Client: The target is the bacterial Death on curing protein.

Target sequence: MKHLSKEQMMYLHSMAVKKTGGLDGIRDEGLLDSALNSPFQSFAGEELYPSIQAKAARLGFSIIKNHPFLDGNKRIGMLAMMVFLEINGIQLECSDEDIVDIGLGIASGKYEDDYIIDWIISCSNNS

Starting nanobody sequence: EVQLVESGGGLVQPGGSLRLSCAASGFTGNLLSMSWVRQAPGKGLEWVATIIQVGSLTDYVDSVKGRFTISRDNAKKSLYLQMNSLRAEDTAVYYCAKALFPYDPDYFDYRGQGTLVTVSS

This is the structural model for those sequences.
């Protein structure tokens, strides 16, 4: 399973904020590290997020909730989720409106892991 | 099966323009990220430009900034490279690729046969 490195995440973030004119840079490096590691956490010898879809959902969720960047945390959270899926062989068919809705729903507390996972599955068909 | 087919290469004089195309097939969804890479004679692969579907994000190698424009048409599953103000050093075989990061060789797993661009007087 392929992972996103901190350097790769910072590259994606820089591209995202450059387009919109937001501040480039990390607000809290520890919270960025936490978000990057959260999909791969185990408890009592079992993975908390065993599927690619669950890991992607957790990655996007953690970035948005942890707010590790100065700007663009919703945008980079959704971008990171989609990049993680793609590098692990899952392509999504979804509208830009859906992506915005998921990101806003995470930030507001409307959507959590189970909803995000179901959305990913509905957009991917796994084939 | 996944296929990428490049076209639009040719012989052009310095200062001229070409538009490269790449047709993608065999994908069940939208490609998130697509790139152009090139290989000059006797050299390794050089990343040229990347476009990411979300937010229409683009990035370019410094040597082509202001001269080349990457674009895509998601409905046609096509990628384009508009090359203006061409120089002799732009001579290379150009490949489209499913790629996310300019310096990660693993992302070159899906590329086409390439299309030759020759810039010469």
């Amino acid at each position: 399973m392929k992972h996103l490195s901190k350097e790769q995440m910072m590259y994606l973030h820089s591209m995202a904020v450059k387009k919109t004119g937001g501040l480039d840079g990390i607000r809290d490096e520890g919270l960025l590290d936490s978000a990057l590691n959260s999909p791969f956490q185990s408890f009592a010898g079992e993975e908390l997020y065993p599927s690619i879809q669950a890991k992607a959902a957790r990655l996007g969720f953690s970035i948005i909730k942890n707010h590790p960047f100065l700007d663009g945390n919703k945008r980079i959270g959704m971008l990171a989720m989609m990049v993680f899926l793609e590098i692990n062989g899952i392509q999504l068919e979804c509208s830009d409106e859906d992506i915005v809705d998921i990101g806003l729903g995470i930030a507001s507390g409307k959507y959590e892991d189970d909803y995000i996972i179901d959305w990913i599955i509905s957009c991917s068909n796994n084939s | 099966e996944v296929q990428l087919v490049e076209s639009g290469g040719g012989l052009v004089q310095p200062g001229g323009s070409l538009r490269l195309s790449c047709a993608a097939s065999g994908f069940t969804g939208n490609l998130l990220s697509m790139s152009w890479v090139r290989q000059a004679p006797g050299k390794g692969l050089e990343w040229v430009a990347t476009i990411i579907q979300v937010g229409s994000l683009t990035d370019y190698v410094d040597s082509v900034k202001g001269r080349f424009t990457i674009s895509r048409d998601n409905a046609k599953k096509s990628l384009y490279l508009q090359m203006n103000s061409l120089r002799a050093e732009d001579t290379a075989v150009y490949y489209c690729a499913k790629a996310l990061f300019p310096y990660d060789p693993d992302y070159f797993d899906y590329r086409g046969q390439g299309t030759l661009v020759t810039v010469s007087s």

Consultant: All structures and binding effects discussed here are computed, not measured.

Client: The first trial is S33T+I52G+L57I+P102E. In the binder, S33 grazes target E86, I52 rests on M15, L57 on M15, A16 and K19, and P102 on Y11. What happens?

Consultant: Predicted binding is much weaker, and the variant has no reliable pose. Removing the I52 side chain may uncover the target's greasy M15, but any of the four swaps could contribute.

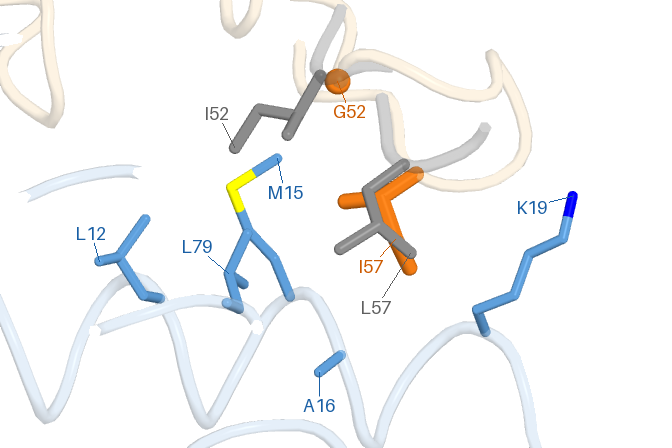
L57I and I52G laid onto the starting pose near target M15, A16 and K19, with old side chains gray, new ones orange and target residues blue. Each close-up shows one of several predicted models, with close polar atoms joined by dashes; a bond that most other predictions lack is treated as absent in the text.

Client: What about T58W+K98N+P102F+D104L? Binder T58 brushes target M15, while in CDR3, K98 lies against target E86, P102 meets Y11 and D104 hydrogen-bonds to Q8.

Consultant: Predicted binding is about the same, so the starting design remains the incumbent. Binder N98 and S33 hydrogen-bond to target E86, and F102 packs against Q8. However, L104 has no steady partner, and binder F101 loses target L4 and V83. Gains and losses plausibly cancel.

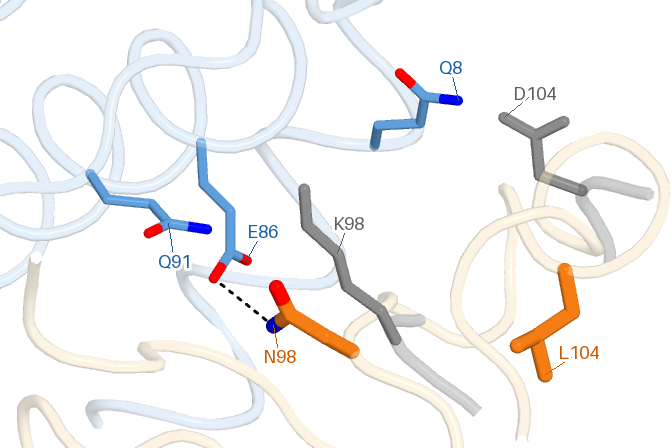
K98N and D104L with target Q8, E86 and Q91.

Client: Next is T28A+S33D+I52M+K98L. Binder T28 skims target Q91, E93 and S127, S33 and K98 sit by E86, and I52 covers M15.

Consultant: This is a far poorer predicted binder, with no dependable placement. Adding a negative charge and removing a positive one beside the target's acidic E86 may be unfavorable, though neither change is isolated.

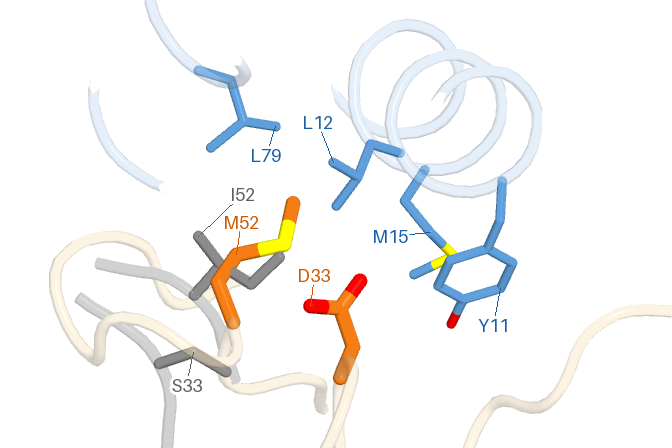
I52M and S33D with target Y11, L12, M15 and L79.

Client: And V54D+F101Y? V54 in CDR2 contacts target M82, and F101 in CDR3 nestles among target L4, Q8, Y11, L12 and V83.

Consultant: The predicted effect is strongly negative, and no trustworthy pose emerges. Both swaps bring polar groups to largely nonpolar surfaces, where shedding water is probably costly.

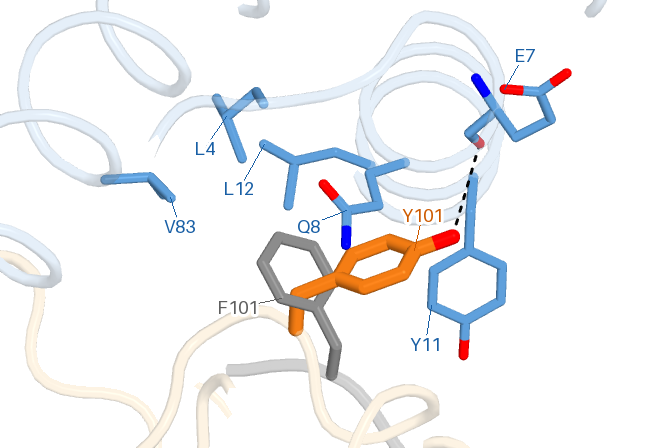
F101Y among target L4, Q8, Y11, L12 and V83.

Client: What does S56G do alone? This CDR2 serine only brushes target K19.

Consultant: Predicted binding is essentially unchanged, and the swap is not kept. G56 makes a backbone hydrogen bond to K19, and binder V54 picks up target L79, but these additions apparently count for little.

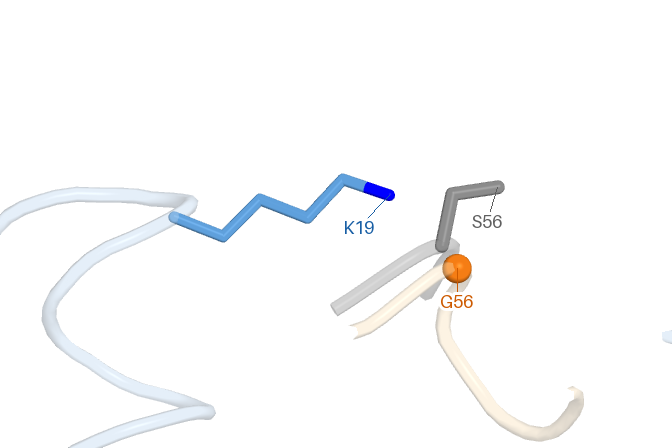
S56G beside target K19.

Client: And L31P, in CDR1? The leucine makes glancing contact with target E86.

Consultant: The predicted effect is neutral, so the incumbent stays. P31 grazes target E86 and Q91, and binder D104 loses its hydrogen bond to target Q8. Neither that bond nor the leucine seems essential.

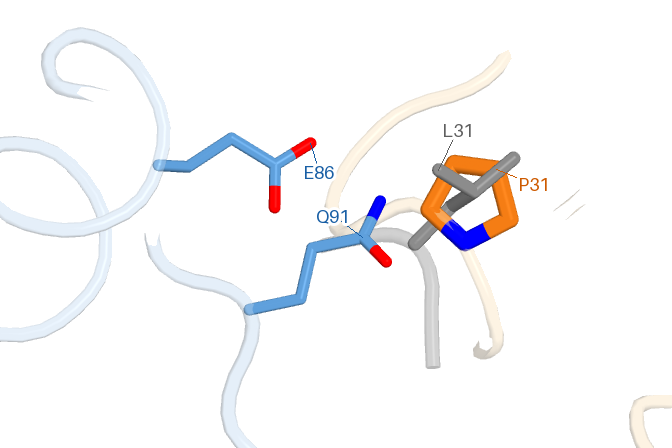
L31P near target E86 and Q91.

Client: Next is D59I+F101Y. Binder D59 hydrogen-bonds to target Y11 and lies against Y11 and M15, while F101 occupies the patch around target L12 and V83.

Consultant: Predicted binding is greatly reduced, leaving no credible pose. Isoleucine cannot supply aspartate's side-chain hydrogen bond, and tyrosine adds a hydroxyl in greasy surroundings. Either could be responsible.

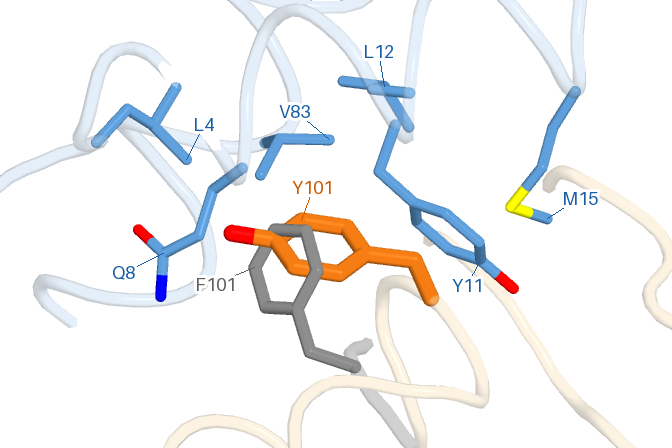
F101Y with target Y11, L12, M15 and V83.

Client: How about K98H+F101Y? Binder K98 leans on target E86, and F101 sits in that same patch.

Consultant: The pair is predicted to diminish binding. H98 still packs against E86 and adds a hydrogen bond, but Y101 keeps only target Y11. Every variant with this tyrosine fares worse, suggesting that the patch suits a plain phenyl ring, although F101Y never appears alone.

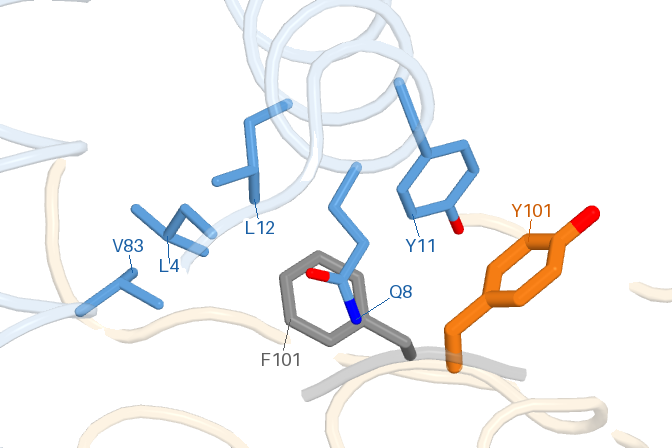
F101Y with target L4, Q8, Y11, L12 and V83.

Client: Then comes L31P+L100I. Binder L31 skims target E86, and L100 in CDR3 rests on target V83 and I87.

Consultant: This is a better predicted binder and becomes the incumbent. I100 keeps V83 but gives up I87, and binder N30 gains a backbone hydrogen bond to target E93. Since L31P alone is neutral, L100I or the pairing seems responsible. Isoleucine branches closer to the backbone and may seat the loops differently.

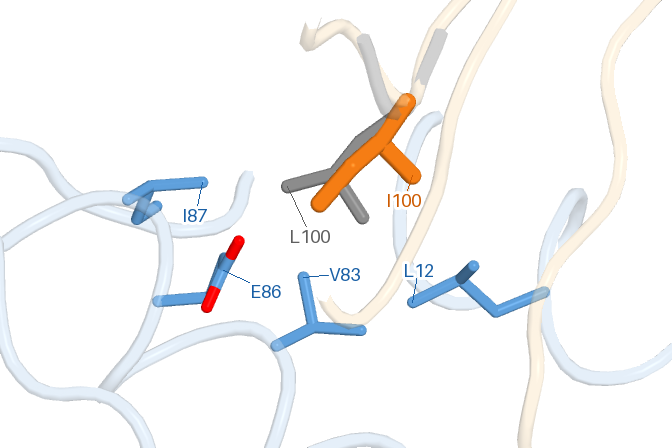
L100I with target L12, V83, E86 and I87.

Client: On that background, what does S33A do? The CDR1 serine lightly touches target E86.

Consultant: Predicted binding is stronger, and the swap is carried forward. A33 has no steady target contact, and binder K98 stops packing against E86, so the contacts do not explain the gain.

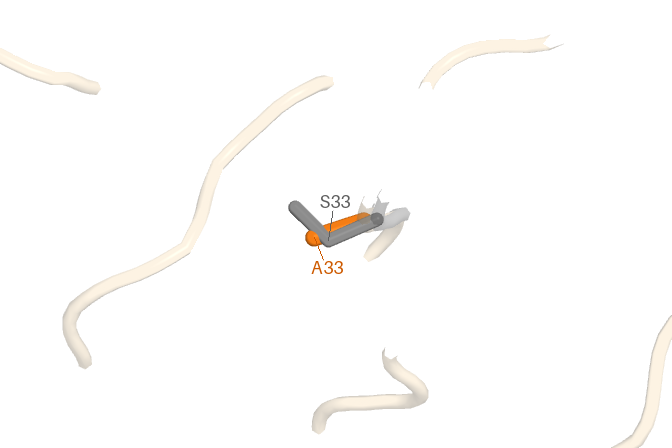
S33A, with no target residue close enough to draw.

Client: Next is Q53S+S56G+A99G+P105V. Of these CDR2 and CDR3 residues, S56 grazes target K19 and the others lack steady contacts.

Consultant: The set is predicted to boost binding, and all four swaps join the incumbent. G56 forms its backbone hydrogen bond to K19, while the rest still have no lasting partner. S56G alone is neutral on the starting design, so altered loop shape or flexibility may matter, but no single swap can be credited.

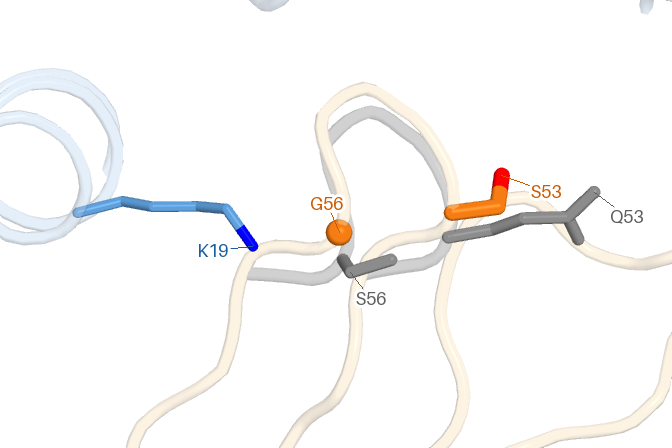
S56G and Q53S with target K19.

Client: What about N30I+P31S+G55A+L57M? Binder N30 has the backbone bond to target E93, P31 brushes E86 and Q91, G55 brushes K19, and L57 covers M15, A16 and K19.

Consultant: Predicted binding is far weaker. S31 hydrogen-bonds to E86 and A55 makes a backbone bond to K19, but I30 loses E93, and M57 trades K19 for target L79. The new bonds apparently cannot offset the other changes.

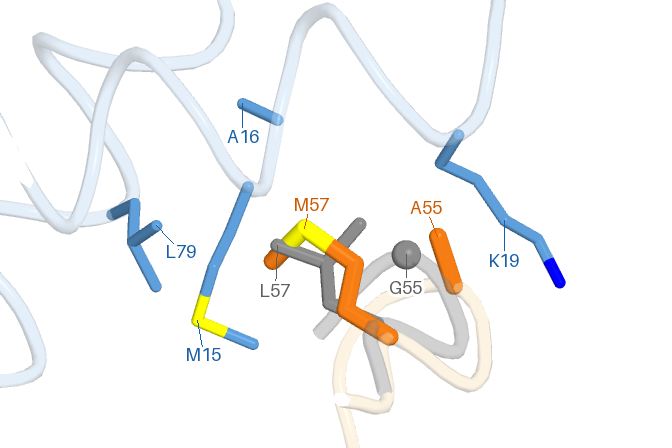
L57M and G55A with target M15, A16, K19 and L79.

Client: And N30G+P102V? Binder N30 bonds to target E93, and P102 lies against target Y11.

Consultant: The predicted effect is strongly negative. G30 retains the backbone bond, whereas V102 has no steady contact. Losing proline's packing and stiffness could hurt, as could loosening CDR1 with glycine.

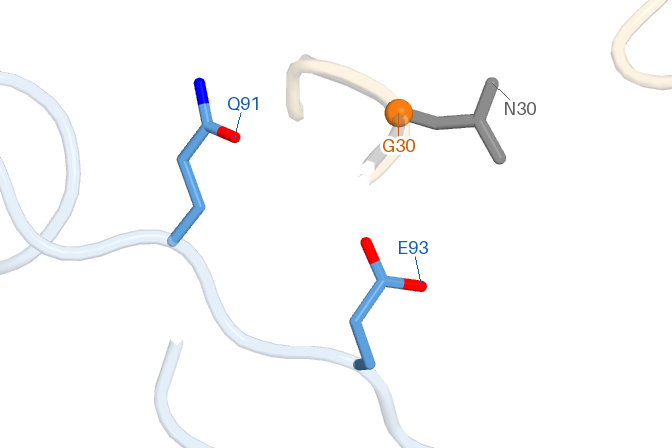
N30G near target Q91 and E93.

Client: What of D106Y? This CDR3 aspartate has no regular partner on the target.

Consultant: Predicted binding is about level, and the incumbent stands. The tyrosine finds no partner either, probably because the position lies too far from the target.

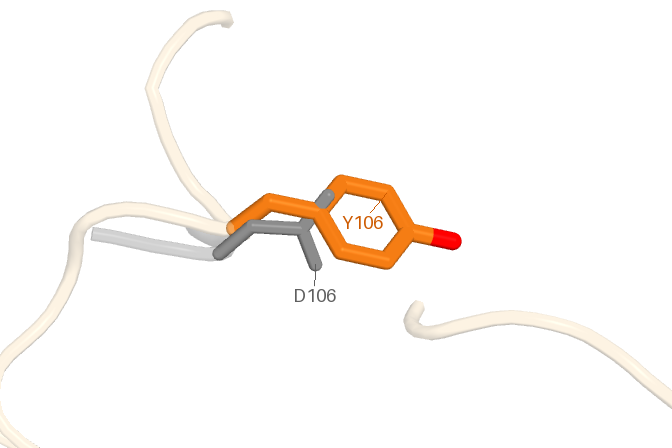
D106Y, with no target residue within drawing range.

Client: Next is A33S+G56D+Y103R+V105P. In the incumbent, A33 just grazes target E86, G56 bonds to target K19, and Y103 and V105 make no steady contact.

Consultant: The predicted effect is neutral, so none is kept. D56 preserves the backbone bond, which therefore does not require glycine, and binder D106 gains a salt bridge to target K2. That might offset undoing S33A, but the effects cannot be separated.

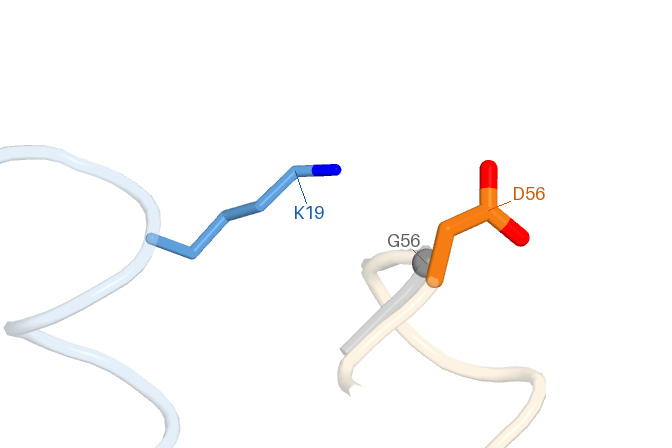
G56D beside target K19.

Client: How about P31L+G55A+D59E+F101I? Binder P31 skims target E86 and Q91, and G55 skims K19. D59 engages target Y11 and M15 and now forms a salt bridge with K18, while F101 fills its usual patch.

Consultant: This is a much poorer predicted binder that cannot be placed with confidence. Glutamate may be too long for aspartate's contacts, and isoleucine lacks phenylalanine's broad ring, though the other swaps may share the blame.

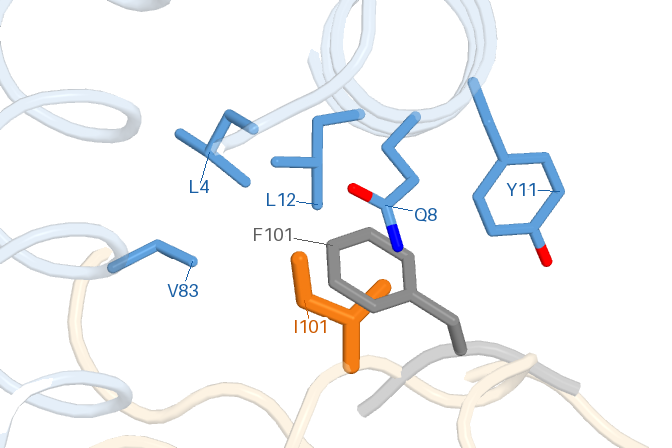
F101I among target L4, Q8, Y11, L12 and V83.

Client: And V54I+L57Q, both in CDR2? V54 rests on target M82 and I99, and L57 on target M15, A16 and K19.

Consultant: Predicted binding is sharply reduced. I54 keeps both partners, while Q57 loses K19. Binder T28 and T58 gain hydrogen bonds to target Q91 and K18, respectively. Polar glutamine probably covers this surface less well than leucine, although the larger I54 could also crowd its site.

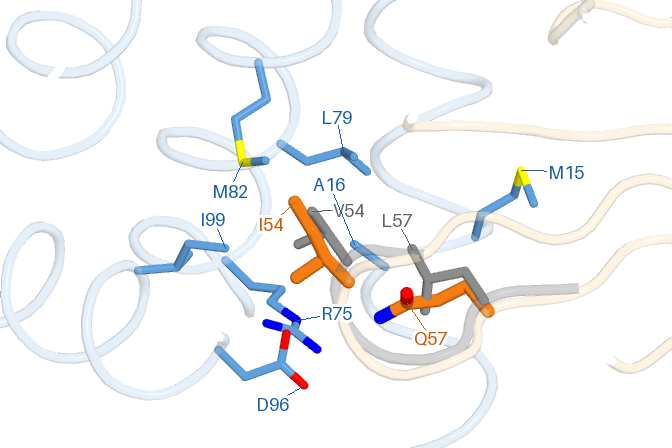
L57Q and V54I with target M15, A16, M82 and I99.

Client: Which design comes out best overall?

Consultant: The incumbent carrying L31P+S33A+Q53S+S56G+A99G+L100I+P105V is a far better predicted binder than the start, and its interface is modelled with confidence.

Final sequence: EVQLVESGGGLVQPGGSLRLSCAASGFTGNPLAMSWVRQAPGKGLEWVATIISVGGLTDYVDSVKGRFTISRDNAKKSLYLQMNSLRAEDTAVYYCAKGIFPYDVDYFDYRGQGTLVTVSS

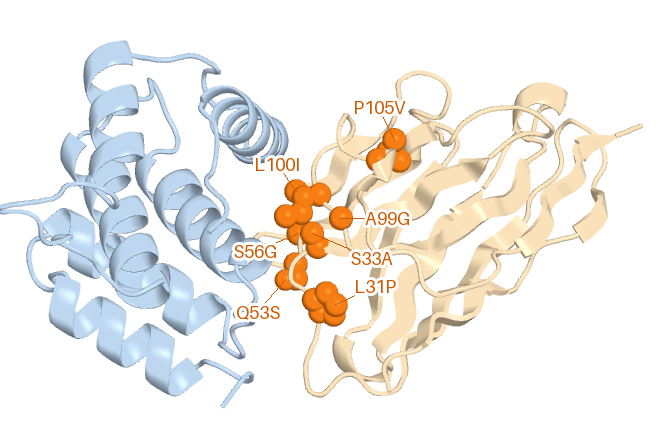
The whole final complex, with the target pale blue, the binder pale orange and side chains that differ from the start as orange spheres.

Client: So what does this target want from a binder?

Consultant: The predictions favor nonpolar cover for its helices. In CDR3, that means F101 against target L4, Q8, Y11, L12 and V83, flanked by I100 on V83 and P102 on Y11. In CDR2, I52 and L57 cover target M15, and V54 meets target M82 and I99. Binder L32, never varied, lies against target M82, V83 and E86.

Polar contacts complete the interface: binder D59 with target Y11 and K18, binder K98 in a salt bridge with target E86, and backbone hydrogen bonds linking binder N30 and G56 to target E93 and K19. A small alanine is favored at binder position 33.

The warnings come from combined swaps, so they are tentative. The predictions disfavor tyrosine or isoleucine at binder position 101, polar side chains at 54 and 57, and replacing N30, I52 or D59. Extra hydrogen bonds do not reliably improve predicted binding, especially when nonpolar packing is lost along the way.